Designing a nanobody against NirD

The surface this nanobody covers on NirD, the small subunit of a nitrite reductase from an unclassified Neptuniibacter, is made mostly of loops and mixes acidic, small polar and hydrophobic residues. Nothing here has been measured: the structures and all effects on binding are a model's predictions.

Target: MTTIDSNAEWIDLCSKNDLIPHSGVAAMHEGQQIALFYIPEYENEIFAVGNNDPFSGSNVLSRGLIGDLQGEPMVASPLYKQHFSLSSGACIEEPDVSVPVWPARFVDDQVQIML

Starting nanobody: QVQLVESGGGLVQAGGSLRLSCAVSGRIRANDIMGWFRQAPGKEREFVATIWLFNGRTLYADSVKGRFTISRDTAKNMVFLQMNSLKIEDTALYYCAVIEPGTPTRINRPSSVAYWGQGTQVTVSS

Folding the sequences together gives this model.
């Protein structure tokens, strides 16, 4: 169980086979683009954030450069270089800006997120 | 659909402490962000602190950093604000707030809040 306890439910989003280690892919759920990042070095391994870059308005975060800041996984937007925590969604350069984050996990061959 | 009930406000001497509580009922999502805002008489509602429910990460207004601590009890659907070293300038009506996921936003703005509590008064005397 994650550290989050809520009334949300887990849903299947895509196959684990759709993911590439150390890379992001975009998935769609009910009209929302979700950037999924598979990073096996972290205990959780899989992270889900909104794909929309709030500074450009473009759905590009899945194409961003993955990094690590003191053990916290990050993605840099490919357009404007702001960094977003894959754990919290917070923008490092402007901490009051956040992208959506969903808890994510692997179950069998499926990627699940918690809505 | 979401209801927020604050408690713990009151009158306190400068330099003192108070702990505010916010009980949350209704539908709360794992990735919701909760926080505290405050409004002094004649002023705009201003950001105090936020906490991400799923991982406990926090953000504070500069005016309260080091004195106030936001925390959560996800099992009880409660959020707290521990206020230490209170100053007369902290006198305000304190509101619990929920910011919903799915929209990139500036989480320290009242316009980003989806649900407000009724507020609890904190009055700091000299």
């Amino acid at each position: 169980m994650t550290t989050i306890d809520s009334n949300a439910e887990w849903i299947d989003l895509c196959s684990k086979n759709d993911l590439i280690p150390h890379s992001g892919v975009a998935a769609m759920h009910e009209g929302q683009q979700i950037a999924l990042f598979y990073i096996p070095e972290y205990e959780n391994e899989i992270f889900a954030v909104g794909n929309n870059d709030p500074f450009s308005g473009s759905n590009v975060l899945s194409r961003g450069l993955i990094g690590d800041l003191q053990g916290e996984p990050m993605v840099a937007s490919p357009l404007y270089k702001q960094h977003f925590s894959l754990s919290s969604g917070a923008c490092i350069e402007e901490p009051d800006v956040s992208v959506p984050v969903w808890p994510a996990r692997f179950v069998d061959d499926q990627v699940q997120i918690m809505l | 659909q979401v209801q927020l009930v604050e408690s713990g406000g009151g009158l306190v001497q400068a330099g003192g402490s108070l702990r505010l509580s916010c009980a949350v009922s209704g539908r709360i999502r794992a990735n919701d962000i909760m926080g505290w805002f405050r409004q002094a008489p004649g002023k705009e509602r201003e950001f105090v602190a936020t906490i991400w429910l799923f991982n406990g990460r926090t953000l504070y207004a500069d005016s309260v950093k080091g004195r106030f601590t936001i925390s959560r009890d996800t099992a009880k659907n409660m959020v707290f604000l521990q206020m230490n070293s209170l100053k007369i300038e902290d006198t305000a009506l304190y509101y619990c707030a929920v910011i919903e996921p799915g929209t990139p936003t500036r989480i320290n703005r009242p316009s980003s809040v989806a649900y407000w509590g009724q507020g609890t008064q904190v009055t700091v005397s000299s």

Numbering is sequential along each chain. Every change is made in the binder and judged against the current lead, initially the starting nanobody.

What does changing asparagine 108 to histidine, in CDR3, do to the interaction? Prediction: nothing notable; it holds. Histidine rests against the target's Asp96 as asparagine did, although the binder's Leu59 loses touch with target Pro95 and Asp96. The lead stays.

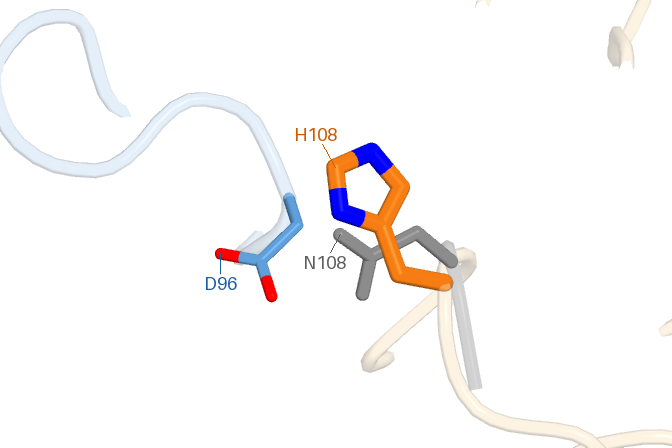
Asparagine 108 to histidine beside Asp96, with the old side chain gray, the new one orange and the target blue. Each close-up shows one of several predicted models, with close polar atoms joined by dashes; the text follows the consensus of the predictions, so the two can differ.

Is binding impaired by arginine 57 to lysine, in CDR2? Prediction: no, it's preserved. Lysine keeps the positive charge, the salt bridge to target Glu72 and the packing against Ser88. The hydrogen bond to Ser88 goes, while binder Asn31 picks up target Trp102. The lead keeps arginine.

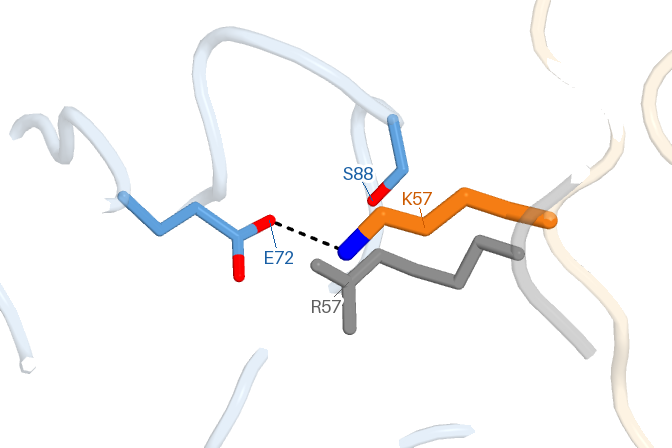
Arginine 57 to lysine, with target Glu72 and Ser88.

Is asparagine 108 to glycine likely to make the binder stickier? Prediction: no, likely unchanged. Glycine only grazes target Asp96, and binder Arg106 comes away from target Val97. The asparagine side chain seems to contribute little here, but it stays.

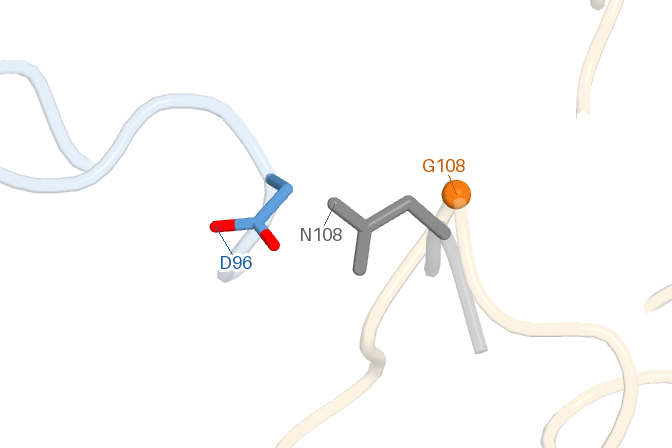
Asparagine 108 to glycine, with target Asp96.

Does leucine 53 to valine, in CDR2, strengthen or weaken the complex? Prediction: it strengthens it. Leucine only brushed target Ile4, the shorter valine makes no lasting contact, and binder Asn31 loses its hydrogen bond to the target's Val101 backbone. These contacts don't explain the gain. This variant becomes the current lead.

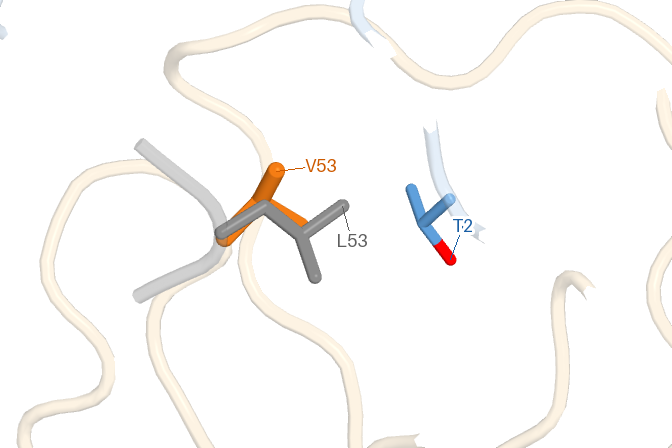
Leucine 53 to valine, with target Thr2.

What does arginine 106 to valine, in CDR3, do to the interaction? Prediction: it loosens it greatly. Arginine formed salt bridges with target Glu94 and Asp96 and lay against Val97. Valine has neither the charge nor the reach, and the model cannot place this binder reliably. Arginine stays.

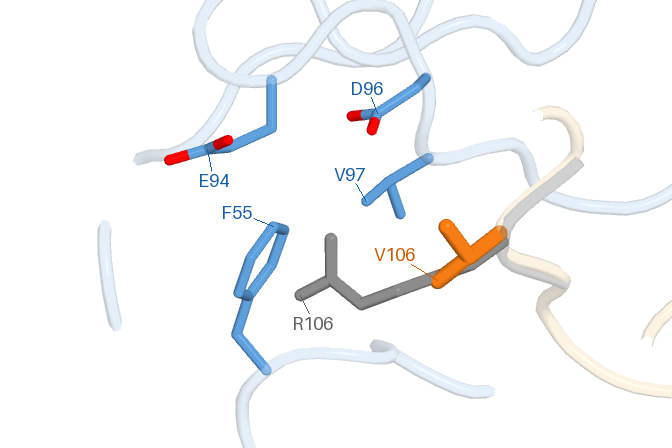
Arginine 106 to valine, with target Phe55, Glu94, Asp96 and Val97.

Is binding impaired by asparagine 108 to tyrosine? Prediction: yes, it's impaired. In the current lead, asparagine both touches and hydrogen-bonds to target Asp96; with tyrosine, the binding position becomes uncertain. Since glycine was tolerated earlier, bulk seems a likelier cause than the missing amide. The change is dropped.

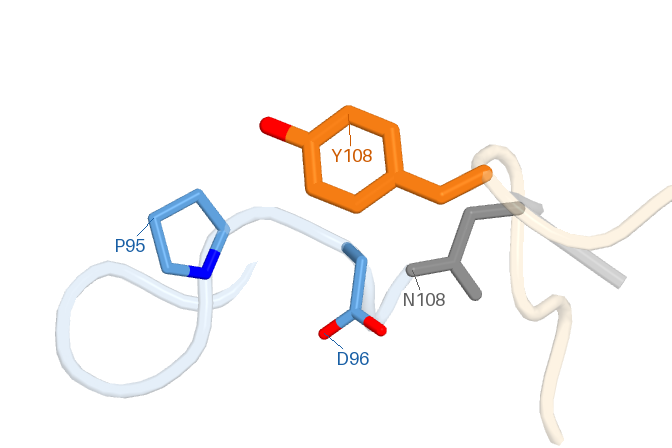
Asparagine 108 to tyrosine, with target Pro95 and Asp96.

Is arginine 106 to leucine likely to make the binder stickier? Prediction: no, likely far less sticky. Leucine is longer than valine, yet again no dependable pose emerges. Neither can pair with target Glu94 and Asp96, which suggests that hydrophobic contact cannot replace the charge. The lead is unchanged.

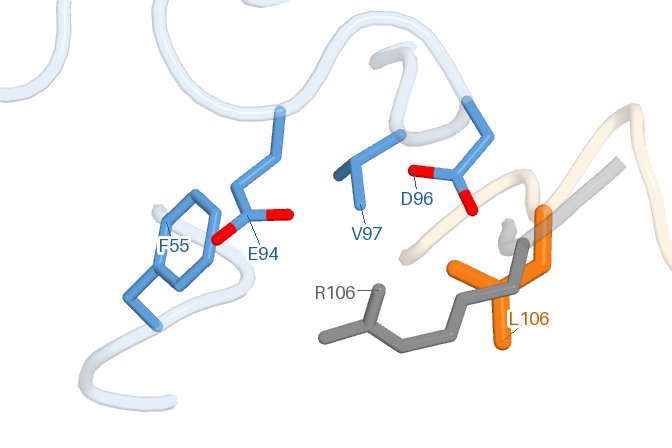
Arginine 106 to leucine, with target Phe55, Glu94, Asp96 and Val97.

Does asparagine 108 to lysine strengthen or weaken the complex? Prediction: it weakens it. A positive charge beside target Asp96 sounds attractive, but asparagine's hydrogen bond gives way to an uncertain pose. Perhaps the long side chain fits poorly so near binder Arg106. Asparagine remains.

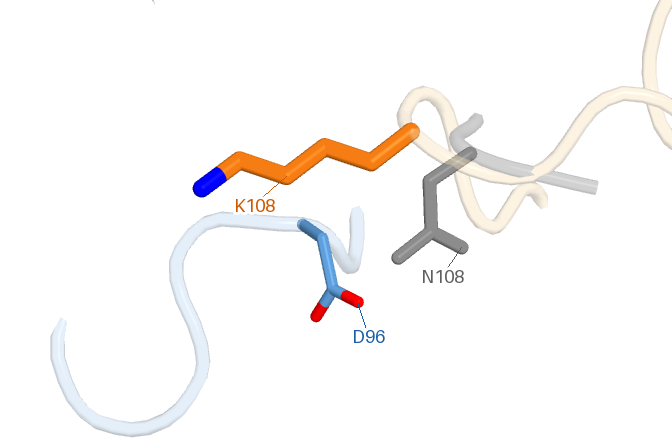
Asparagine 108 to lysine, with target Asp96.

What does asparagine 108 to proline do to the interaction? Prediction: it loosens it sharply. The model finds no convincing arrangement to replace the one against target Asp96. Proline restricts the backbone and may distort the adjoining binder residues, Thr105 and Ile107, whose backbones hydrogen-bond to the target's. It is set aside.

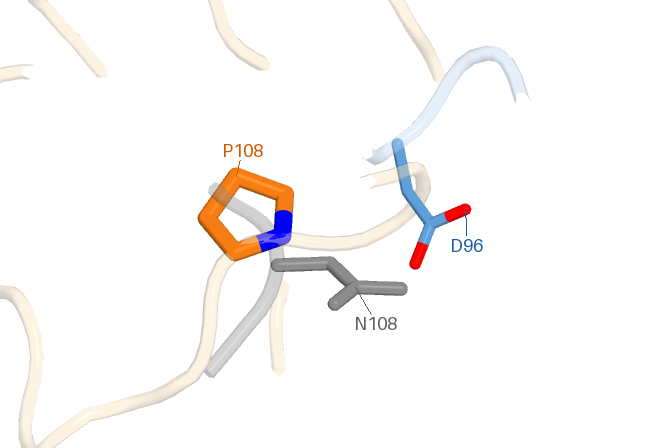
Asparagine 108 to proline, laid onto the earlier design's pose, with target Asp96.

Is binding impaired by tryptophan 52 to glycine, in CDR2? Prediction: not at all; it's enhanced. Tryptophan hydrogen-bonded to the target's Ser88 backbone, whereas glycine holds no contact, and the binder shifts. Its Asn55 now bonds to that backbone, and its Pro101 meets target Pro100. Binder Gly102 loses a backbone hydrogen bond to target Gln32, and binder Pro104 leaves target Asn52 and Val99. Removing the large ring may let the loops settle better. This is the new lead.

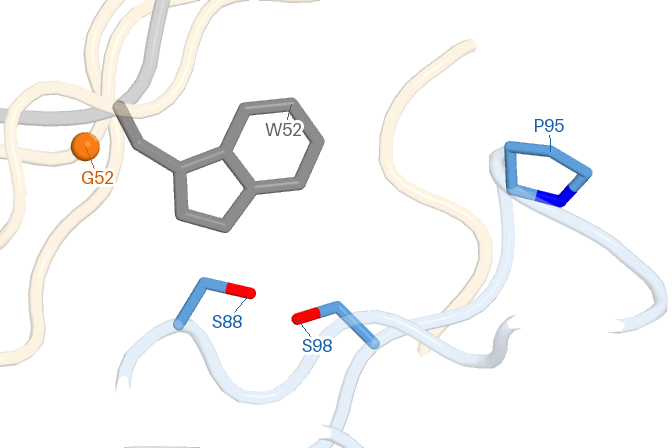
Tryptophan 52 to glycine, with target Ser88, Pro95 and Ser98.

Is phenylalanine 54 to histidine, in CDR2, likely to make the binder stickier? Prediction: no, likely unchanged. Phenylalanine lay against target Ile4 and Pro103, with a backbone hydrogen bond to Thr2. The more polar histidine ring keeps only Pro103, so the contacts near the target's amino terminus appear dispensable. Phenylalanine is retained.

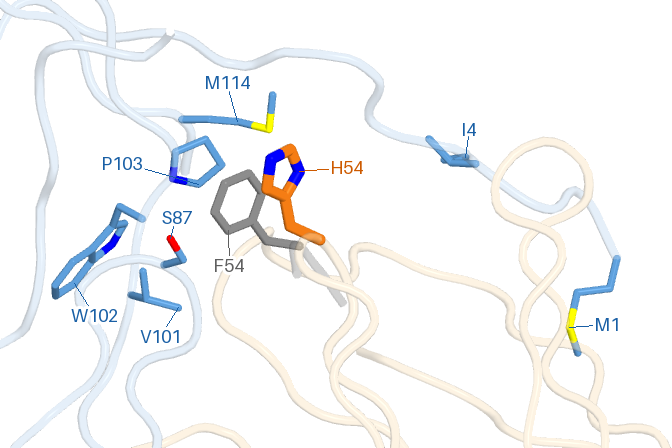
Phenylalanine 54 to histidine, with target residues including Ile4, Val101, Trp102 and Pro103.

Does asparagine 108 to arginine strengthen or weaken the complex? Prediction: it weakens it greatly. Arginine keeps the contact with target Asp96 and adds a salt bridge, but binder Arg106 loses its own bridge to that residue. Binder Asn55 and Leu59 also stop packing against target Ser88 and Pro95, respectively. The arginines may be competing for the same carboxylate. The lead stands.

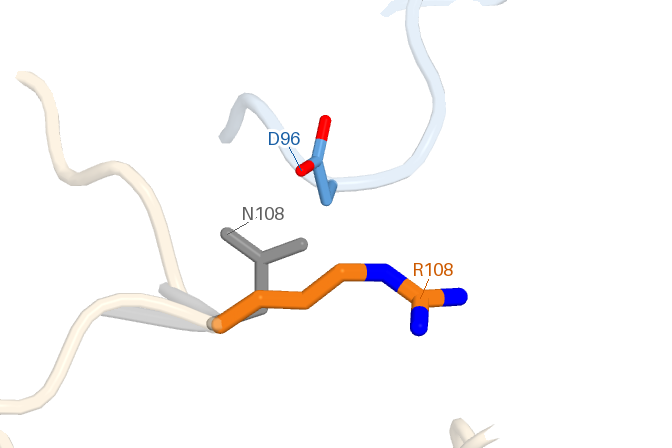
Asparagine 108 to arginine, with target Asp96.

What does alanine 30 to histidine, in CDR1, do to the interaction? Prediction: it loosens it. Both residues sit against target Pro103 and Met114, so the contacts alone don't account for the loss. A methyl group may suit this hydrophobic spot better than a larger, polar ring. Alanine stays.

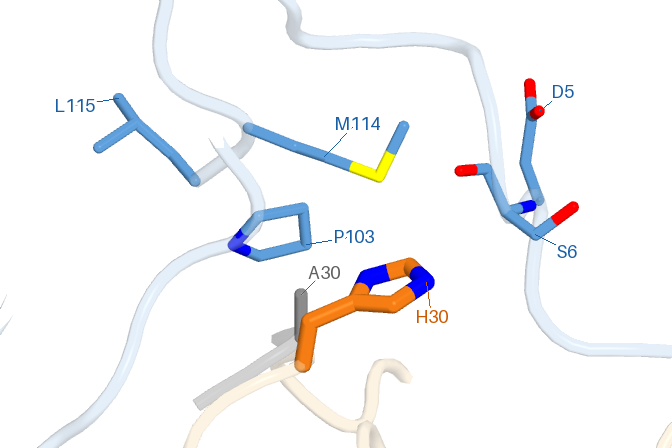
Alanine 30 to histidine, with target residues including Pro103, Met114 and Leu115.

Is binding impaired by arginine 27 to leucine, in CDR1? Prediction: no, it's preserved. Arginine's salt bridge to target Glu9 and hydrogen bond to the Leu115 backbone vanish, and leucine finds no stable partner. Such bonds may be worth little where water competes for them. The lead keeps arginine.

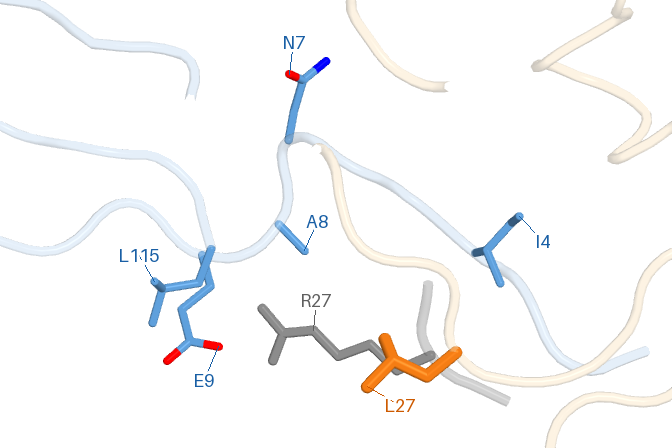
Arginine 27 to leucine, with target residues including Glu9 and Leu115.

Is glycine 56 to proline, in CDR2, likely to make the binder stickier? Prediction: yes, likely stickier. Glycine only skimmed target Thr2, and proline has no persistent contact. Next door, binder Asn55 moves its hydrogen bond from the backbone of target Ser88 to that of Ser87, and also nestles against Ser87. Proline may steady the loop in a useful shape. This variant takes the lead.

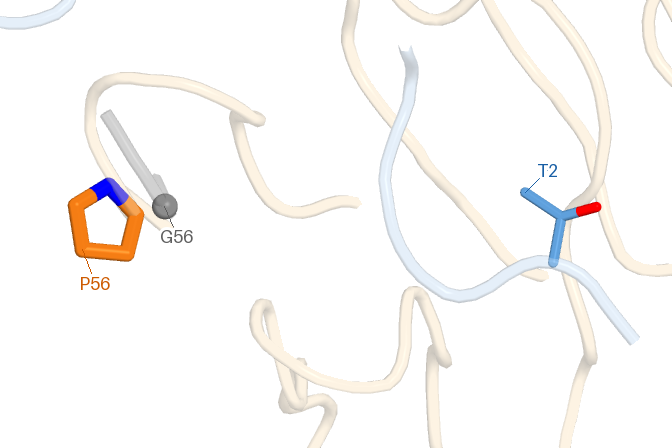
Glycine 56 to proline, with target Thr2.

Does proline 104 to glutamate, in CDR3, strengthen or weaken the complex? Prediction: it does neither. Proline scarcely reached target Pro54, and glutamate makes no regular contact, so its charge probably faces solvent. The change is not kept.

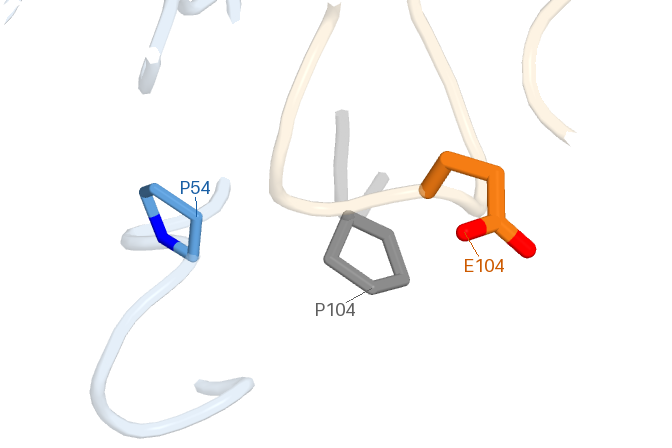
Proline 104 to glutamate, with target Pro54.

The best design overall combines leucine 53 to valine, tryptophan 52 to glycine and glycine 56 to proline. It is predicted to bind far better than the starting nanobody, with a confidently modelled interface.

Final nanobody: QVQLVESGGGLVQAGGSLRLSCAVSGRIRANDIMGWFRQAPGKEREFVATIGVFNPRTLYADSVKGRFTISRDTAKNMVFLQMNSLKIEDTALYYCAVIEPGTPTRINRPSSVAYWGQGTQVTVSS

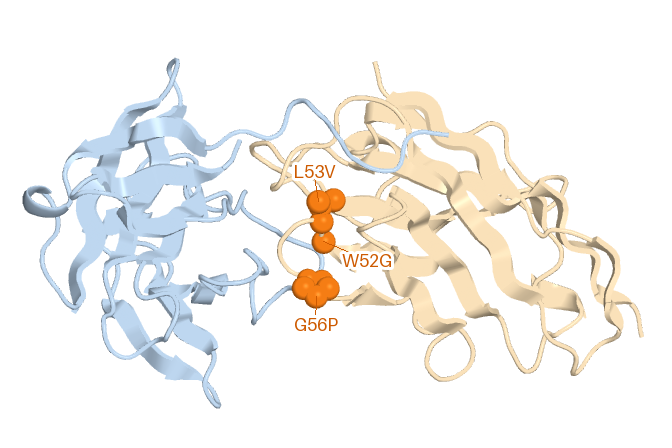
The final complex, with the target pale blue, the binder pale orange and the side chains that differ from the start as orange spheres.

So what does this target want? The predictions favor arginine at binder position 106, paired with target Glu94 and Asp96, and argue strongly against valine or leucine there. On either side, binder Thr105 and Ile107 make backbone hydrogen bonds to target Ser98 and Asp96. Position 108 is best kept modest in size: asparagine serves, and histidine and glycine were tolerated in the starting design, while tyrosine, lysine and especially arginine and proline fared worse in later leads.

In the final model, the binder's Ala30 meets target Pro103 and Met114, and is preferred to histidine. Its Phe54 covers target Val101, Trp102 and Pro103, though a histidine ring did about as well earlier. Its Asn55 and Arg57 lie against the target's Ser87 and Ser88 stretch, and its Leu59 against Pro95 and Asp96. Binder positions 27 and 104 appear forgiving.

Within CDR2, the predictions favor glycine at 52, valine at 53 and proline at 56. None of these holds a steady contact with the target, so their likely value lies in how they position their neighbors.